# Designing a minibinder for a Planctopirus BON domain-containing protein

The target is a BON domain-containing protein from Planctopirus, possibly just one domain of it.

Target sequence: MNRQSECQSERAIASMVPIDLPELTDLVTRRLYGSVRGIRVLRSSTHLLIHGRTDSYYIKQLAQSVLLEYADGVPVINKIRVF

Starting binder: SMGIEEFIAKLKEMADAGLTPEEVVRKLMPMAKEKVSSYLSEGMTPDEAYEFASSQIEENKGKMSKTEYFYAGMVLQMIEDMLDEL

A model of the two together, with the target as the first chain:
Amino acid sequence: MNRQSECQSERAIASMVPIDLPELTDLVTRRLYGSVRGIRVLRSSTHLLIHGRTDSYYIKQLAQSVLLEYADGVPVINKIRVF
Amino acid sequence: SMGIEEFIAKLKEMADAGLTPEEVVRKLMPMAKEKVSSYLSEGMTPDEAYEFASSQIEENKGKMSKTEYFYAGMVLQMIEDMLDEL
């Protein structure tokens, strides 16, 4: 009972959290030639999220454009920080 | 106040004039900043103001070339950073 209940609760909690997509993260990182540091691409039920750091608004926007090529129509929310 | 149609029209004028992306963004930022500030004055949170501005761009994506949409995206990203500093 307790182990079964805890396992189901952990799965329910995990399913509510955006899921890391390491393969997409690697693809976008390579396409940008390392110009965005700390890239993370995550998937929620409704959108893709991209995080990272760059010193260029042009590169931030380019990262979004690259991710959209793989998004299959899924909206992208761009949370890359520019310093 | 400036609506989305006026923003797009100015964006097209600057792209047609051959300005660089940085020049276009720099000239549009004061106008975009003032419009977003008006959203805050109407009671929106910074997140709500950003989402509303972003939705205006997305709803009008079909009125822009790919290049123009790219420049609008750069403006939005600079606006987001400015709002995060408030």

Every structure and every change in binding described here comes from computation, and none has been measured.

## Step 1

How does G73N/D81F, in the binder's helix 4, compare with the starting design, our first baseline?

Predicted binding is weaker. In the baseline, G73 grazes the target's Q61, while D81 hydrogen-bonds to and lies against the target's Y57. Phenylalanine cannot make that bond, which may matter, but the variant has no reliable pose and either substitution could be responsible.

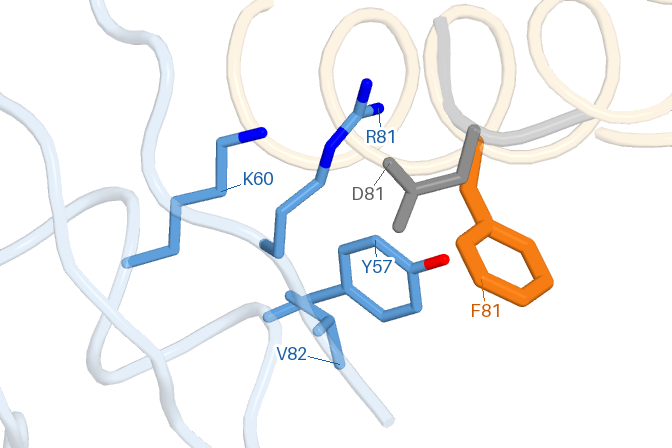
D81F laid onto the earlier pose near target Y57, K60, R81 and V82, with the old side chain gray, the new one orange and target residues blue. Dashes in these pictures mark polar contacts in a single prediction; the text goes by what most predictions agree on, which may be fewer bonds.

## Step 2

What does D84E, near the end of helix 4, do?

It leaves predicted binding about the same. D84 has no steady partner, whereas the longer glutamate forms a salt bridge with the target's K79. An exposed charge pair may gain little over interacting with water. The baseline keeps D84.

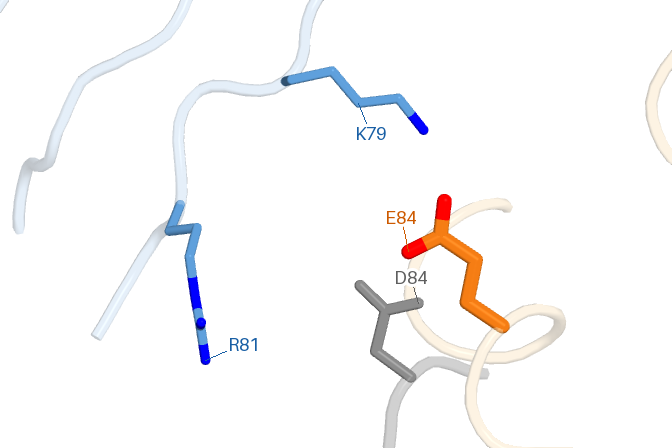
D84E with target K79 and R81.

## Step 3

How does M74Y/D81V fare in helix 4?

The pair is expected to hurt, and its placement on the target is uncertain. The binder's M74 nestles against target Y57, Y58 and Q61, where a rigid ring might fit less easily than flexible methionine. Valine also cannot keep D81's hydrogen bond to Y57, so the cause remains ambiguous.

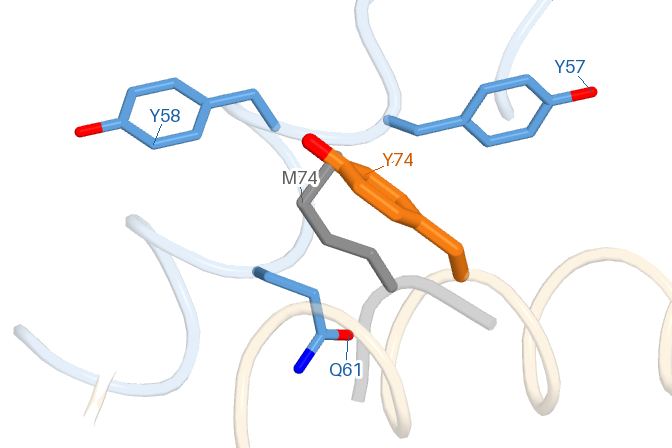
M74Y with target Y57, Y58 and Q61.

## Step 4

What follows from G73Q in helix 4?

Predicted binding is much stronger. Glutamine rests against the target's Q61, which glycine hardly reached. The binder also repositions, bringing its V24 onto target Y58 and its M29 onto target Y57. The gain plausibly combines a filled gap, this added packing and glutamine's greater preference for helices. G73Q enters the baseline.

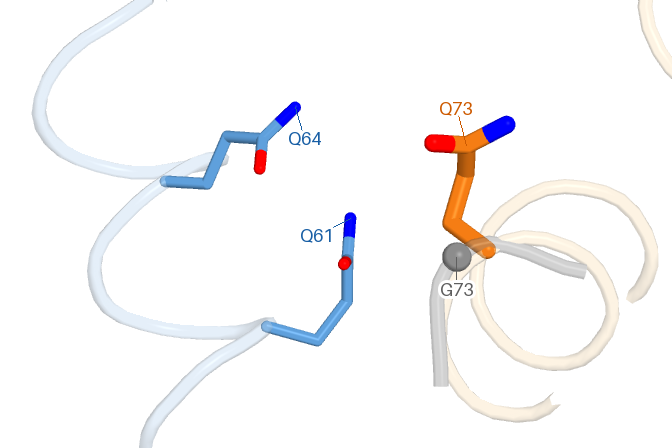
G73Q with target Q61 and Q64.

## Step 5

What is the effect of M74E in helix 4?

This substitution is expected to hurt badly. No dependable pose emerges, but the old contacts suggest a reason. Methionine lies against the target's Y57, Y58 and Q61, and a carboxylate there would have to shed water with no positive partner among them.

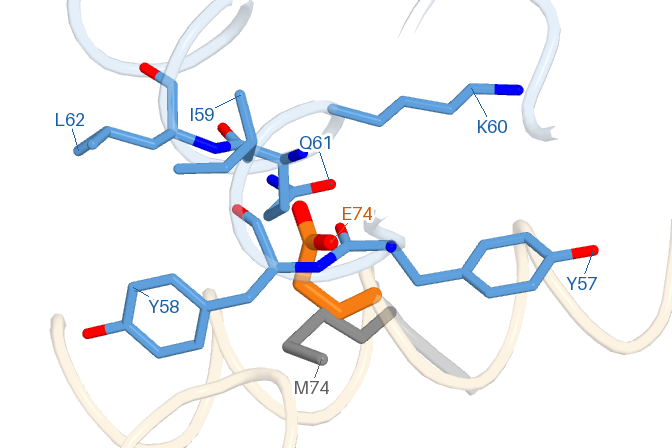
M74E laid onto the earlier pose, with target residues including Y57, Y58 and Q61.

## Step 6

One turn along the helix, what does M78Q do?

Predicted binding becomes much weaker, and the complex cannot be placed with confidence. The binder's M78 sits against target Y57. Glutamine is similar in length but ends in a polar amide, probably a poorer partner for the aromatic ring.

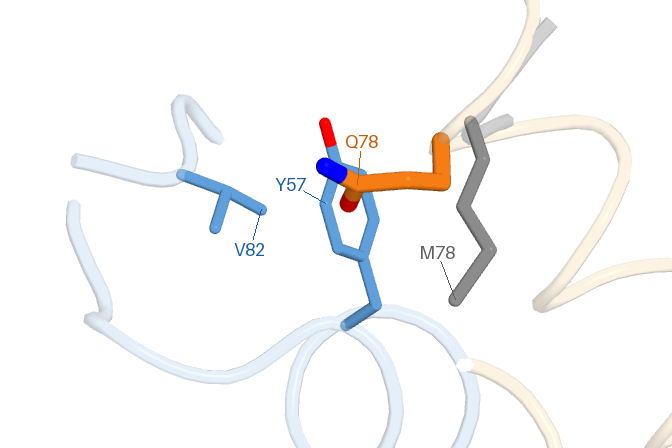
M78Q laid onto the earlier pose, with target Y57 and V82.

## Step 7

What happens with P21M/F70H, in helices 2 and 4?

Together they are expected to hurt severely. In the baseline, P21 and F70 both contact the target's Y58, and F70 also covers target Q61 and L62. Smaller, more polar histidine may cover that patch poorly, though with two changes and no trustworthy pose, neither can be singled out.

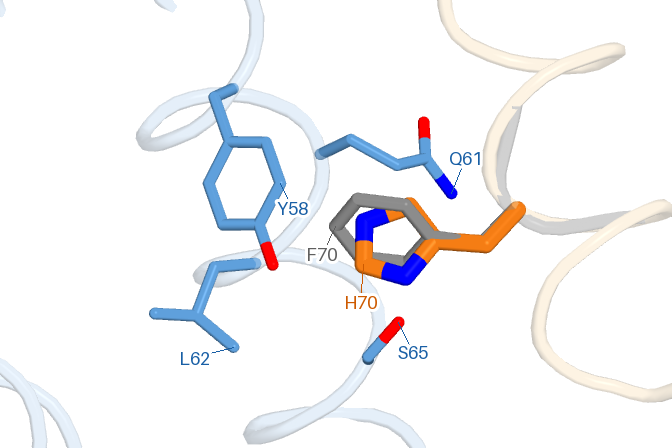
F70H laid onto the earlier pose, with target Y58, Q61, L62 and S65.

## Step 8

How does Q77G, in helix 4, compare with the baseline?

Predicted binding is stronger. Q77 packs against the target's Y57 and K60 and hydrogen-bonds to its Q61 and Q64, while glycine only brushes Y57. These losses do not explain the gain, although removing the side chain may let the helix settle more comfortably. Q77G joins G73Q in the baseline.

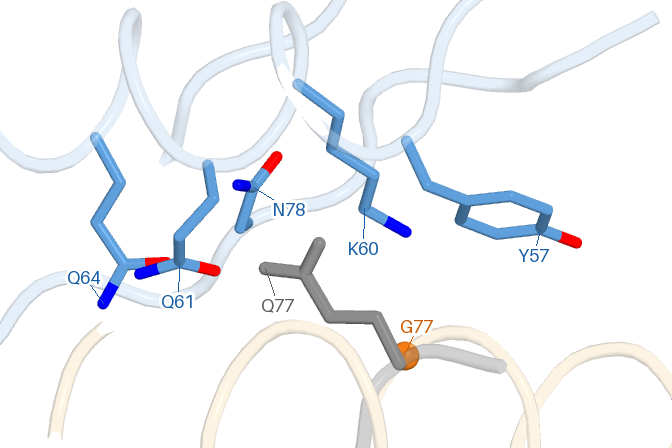
Q77G with target Y57, K60, Q61, Q64 and N78.

## Step 9

What comes of P21K/F70L, in helices 2 and 4?

The result is far weaker predicted binding, with no convincing pose. Lysine brings a charge to where proline meets the target's Y58. Leucine stays hydrophobic but lacks the flat ring that F70 lays against target Y58, Q61 and L62. Either change could be costly.

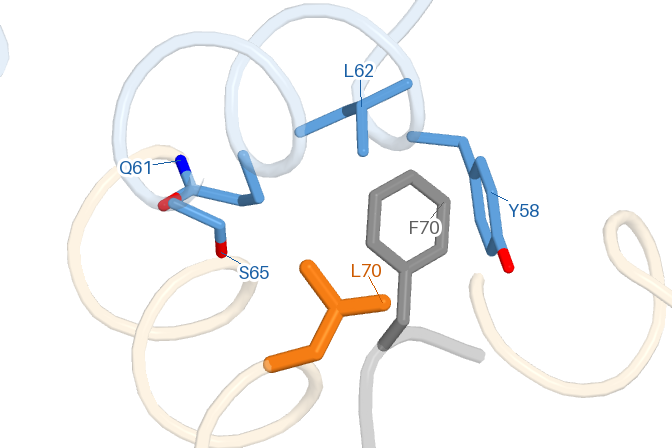
F70L with target Y58, Q61, L62 and S65.

## Step 10

What does E22D/D81Q, in helices 2 and 4, do?

This pair is expected to help. Binder position 22 has no steady contact before or after. At binder position 81, aspartate's contacts with target Y57 give way to glutamine packing against target R81 and V82, with hydrogen bonds to R81 and the V82 backbone. A longer, neutral amide seems well suited to this strand.

Elsewhere, the binder's Q73 gains a hydrogen bond to target Q64, its G77 backbone bonds to target K60, and its E80 forms a salt bridge with K60. Binder V24 leaves target Y58. The contacts point toward D81Q, but neither substitution is tested alone, and both enter the baseline.

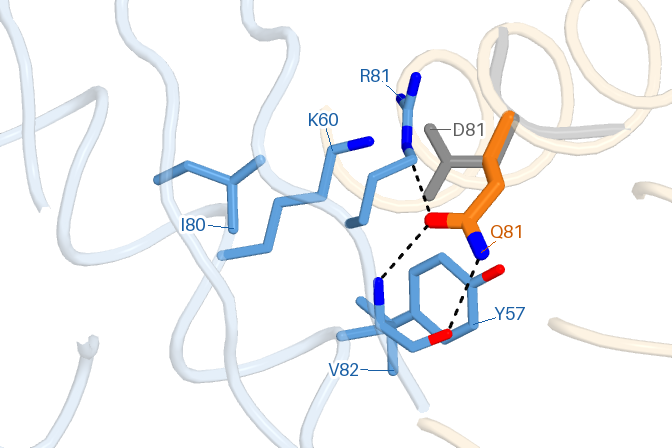
D81Q, with the old binder laid onto the new pose, near target Y57, K60, R81 and V82.

## Step 11

How does E80D/Q81R fare in helix 4?

Predicted binding is much weaker, and the pose is unresolved. The binder's E80 forms salt bridges with target K60, K79 and R81, which shorter aspartate may struggle to reach. Arginine in place of the binder's Q81 could also be repelled by that positive cluster. The two effects cannot be separated.

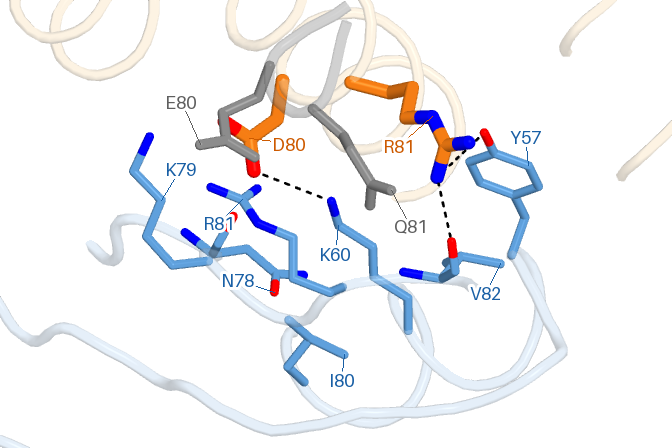
Q81R and E80D with target residues including K60, K79, R81 and V82.

## Step 12

What is the effect of D47E in helix 3?

It is expected to make little difference. Neither side chain touches the target steadily, and the charge is preserved. D47 stays.

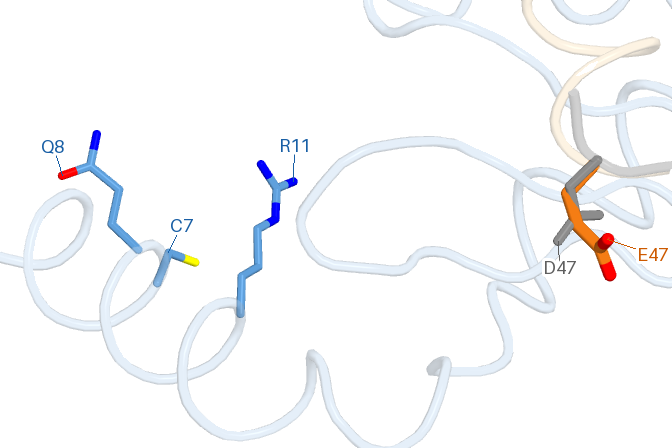
D47E with target C7, Q8 and R11.

## Step 13

What does P21L do in helix 2?

It is expected to hurt considerably. Leucine still contacts the target's Y58, as proline does, but the binder shifts and its M29 loses target Y57. Proline's compact ring and constrained backbone may help seat helix 2.

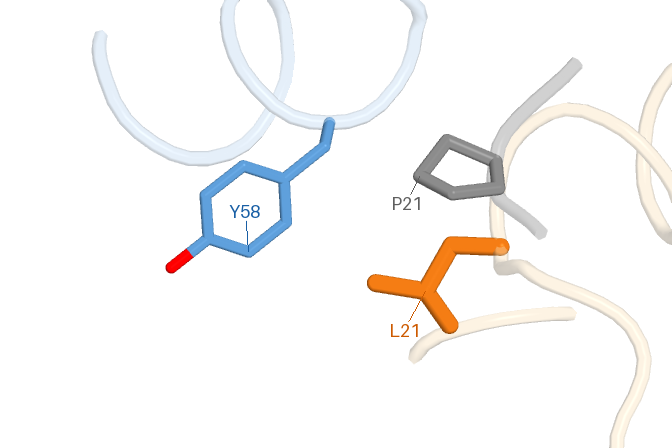
P21L, with the old binder laid onto the new pose, near target Y58.

## Step 14

How does M78Q in helix 4 behave on the present baseline?

As in step 6, predicted binding is far weaker. Glutamine keeps methionine's contact with target Y57 and adds target V82, while binder D22 gains packing on Y57 and hydrogen bonds to the Y57 and Y58 backbone. However, the binder loses M29's contact with Y57, Q73's bond to target Q64 and E80's bridge to target K60. The new contacts apparently cannot offset these losses and a polar group in a hydrophobic spot.

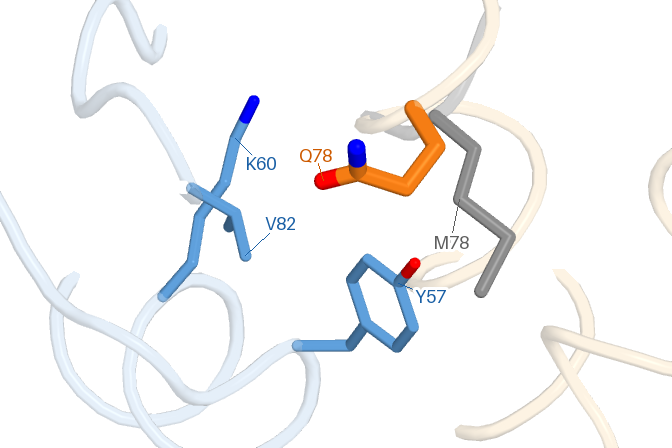
M78Q with target Y57, K60 and V82.

## Step 15

What follows from Q73E/Q81Y in helix 4?

The combination is expected to hurt greatly, and it yields no reliable pose. Glutamate adds charge where the binder's Q73 meets target Q61 and Q64, and it cannot donate a hydrogen bond. Tyrosine replaces the amide engaging target R81 and V82 with a bulky ring. Either could account for the loss.

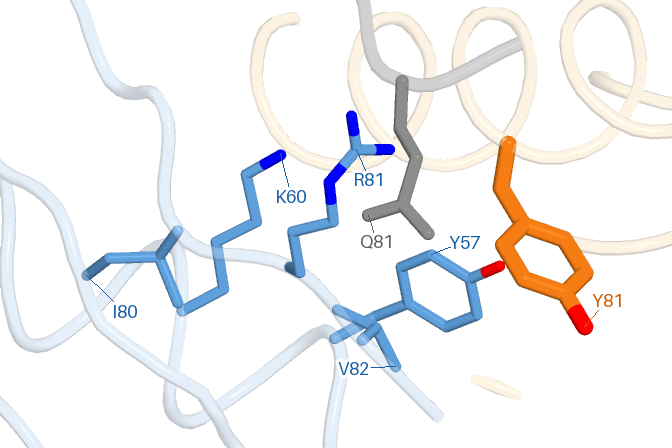
Q81Y with target Y57, K60, I80, R81 and V82.

## Step 16

What happens with S54T/S55N in helix 3?

Predicted binding is essentially unchanged. Neither position holds a steady target contact before or after. The binder's Q81 picks up target Y57 while its Q73 loses the bond to target Q64, with no clear net effect. The baseline keeps both serines.

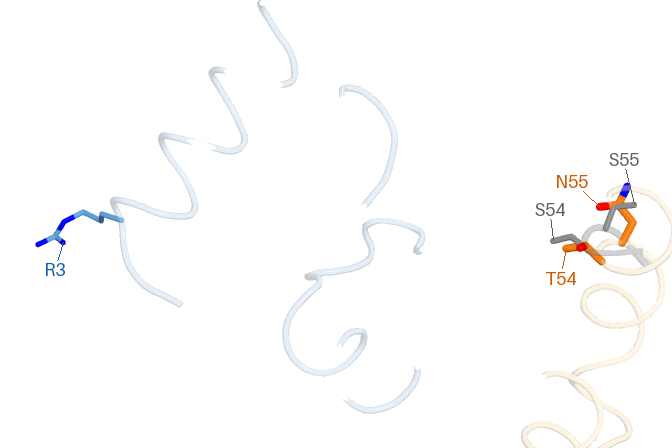
S54T and S55N with target R3.

## Step 17

How does E58V/F70Y, in helices 3 and 4, compare?

Much weaker binding is predicted. Binder position 58 makes no steady contact in either form. Tyrosine at 70 still packs against target Y58 and Q61, but replaces phenylalanine's packing on target L62 with a hydrogen bond to its backbone.

The binder shifts, bringing its D22 and R26 onto target Y57 and bonding D22 to the Y58 backbone. Meanwhile its M29, Q73 and E80 lose target Y57, Q64 and K60, respectively. The added hydroxyl may force this movement, although E58V could also disturb helix 3.

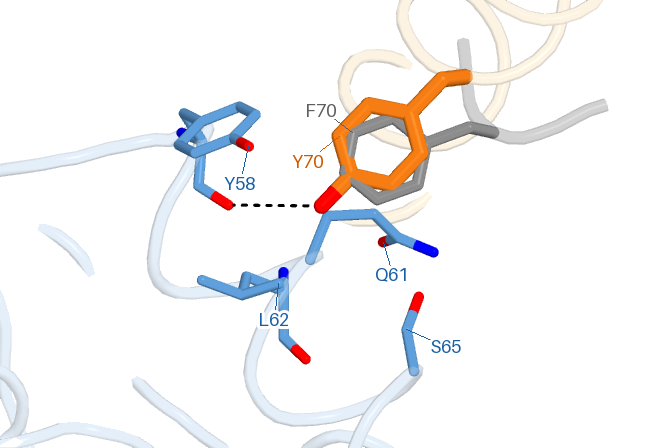
F70Y with target Y58, Q61, L62 and S65.

## Step 18

What does P21F do in helix 2?

Predicted binding is weaker, though the drop is smaller than with leucine. Phenylalanine keeps proline's contact with the target's Y58, so the contacts do not explain the result. Proline's shape may matter more here than added hydrophobic surface.

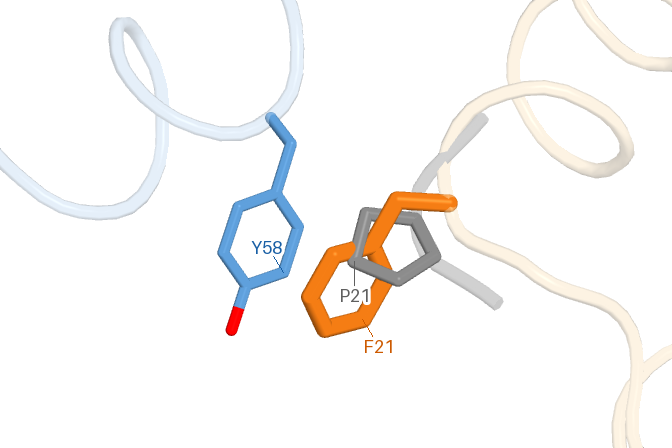
P21F with target Y58.

## Step 19

What is the effect of F70M in helix 4?

The substitution is expected to hurt. Methionine retains the target's Y58 but gives up phenylalanine's contacts with Q61 and L62. The binder moves, and its Q73 loses target Q61 and Q64, while its D22 gains contacts with target S56 and the Y57 backbone. This single change suggests that a broad ring spans the patch better than a flexible chain.

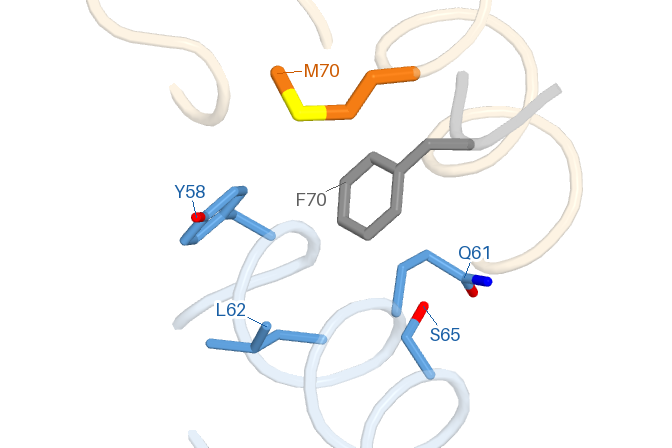
F70M with target Y58, Q61, L62 and S65.

## What this target wants from a binder

The best design is the baseline from step 10, carrying E22D/G73Q/Q77G/D81Q. Its interface is modelled with confidence, and its predicted binding is much stronger than that of the starting design.

Final binder: SMGIEEFIAKLKEMADAGLTPDEVVRKLMPMAKEKVSSYLSEGMTPDEAYEFASSQIEENKGKMSKTEYFYAQMVLGMIEQMLDEL

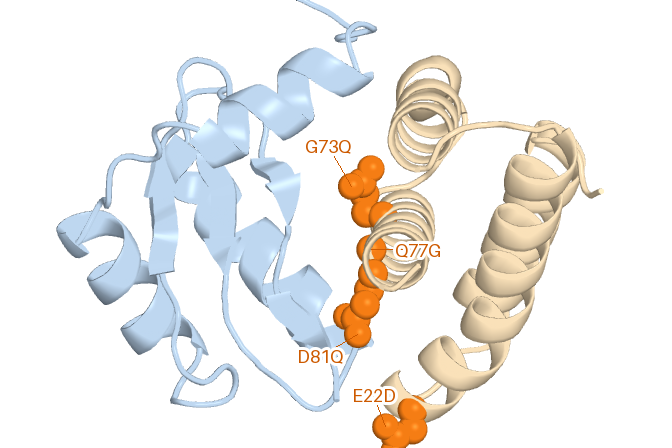
The final complex, with the target pale blue, the binder pale orange and side chains that differ from the start as orange spheres.

The predictions favor hydrophobic cover for the target's Y57, Y58 and L62. Helix 4 supplies it through F70, M74 and M78, and helix 2 through P21, V25 and M29. Proline is preferred at binder position 21, phenylalanine at 70, and methionine at 74 and 78.

Beside that patch, the predictions favor glutamine at binder position 73 for target Q61 and Q64, and glycine at 77, whose backbone bonds to target K60. Acidic E80 meets the target's K60, K79 and R81, with binder D84 also pairing with K79 and R81. Glutamine at binder position 81 appears to suit target R81 and V82, though it is only introduced alongside E22D.

The predictions argue against charge at binder position 74, a polar amide at 78, and replacing P21 or F70. Paired substitutions suggest, less firmly, avoiding a shorter acid at 80 and bulky or positive side chains at 81. Conservative changes in helix 3 offer no predicted benefit, and an extra hydrogen bond or salt bridge does not by itself bring stronger predicted binding.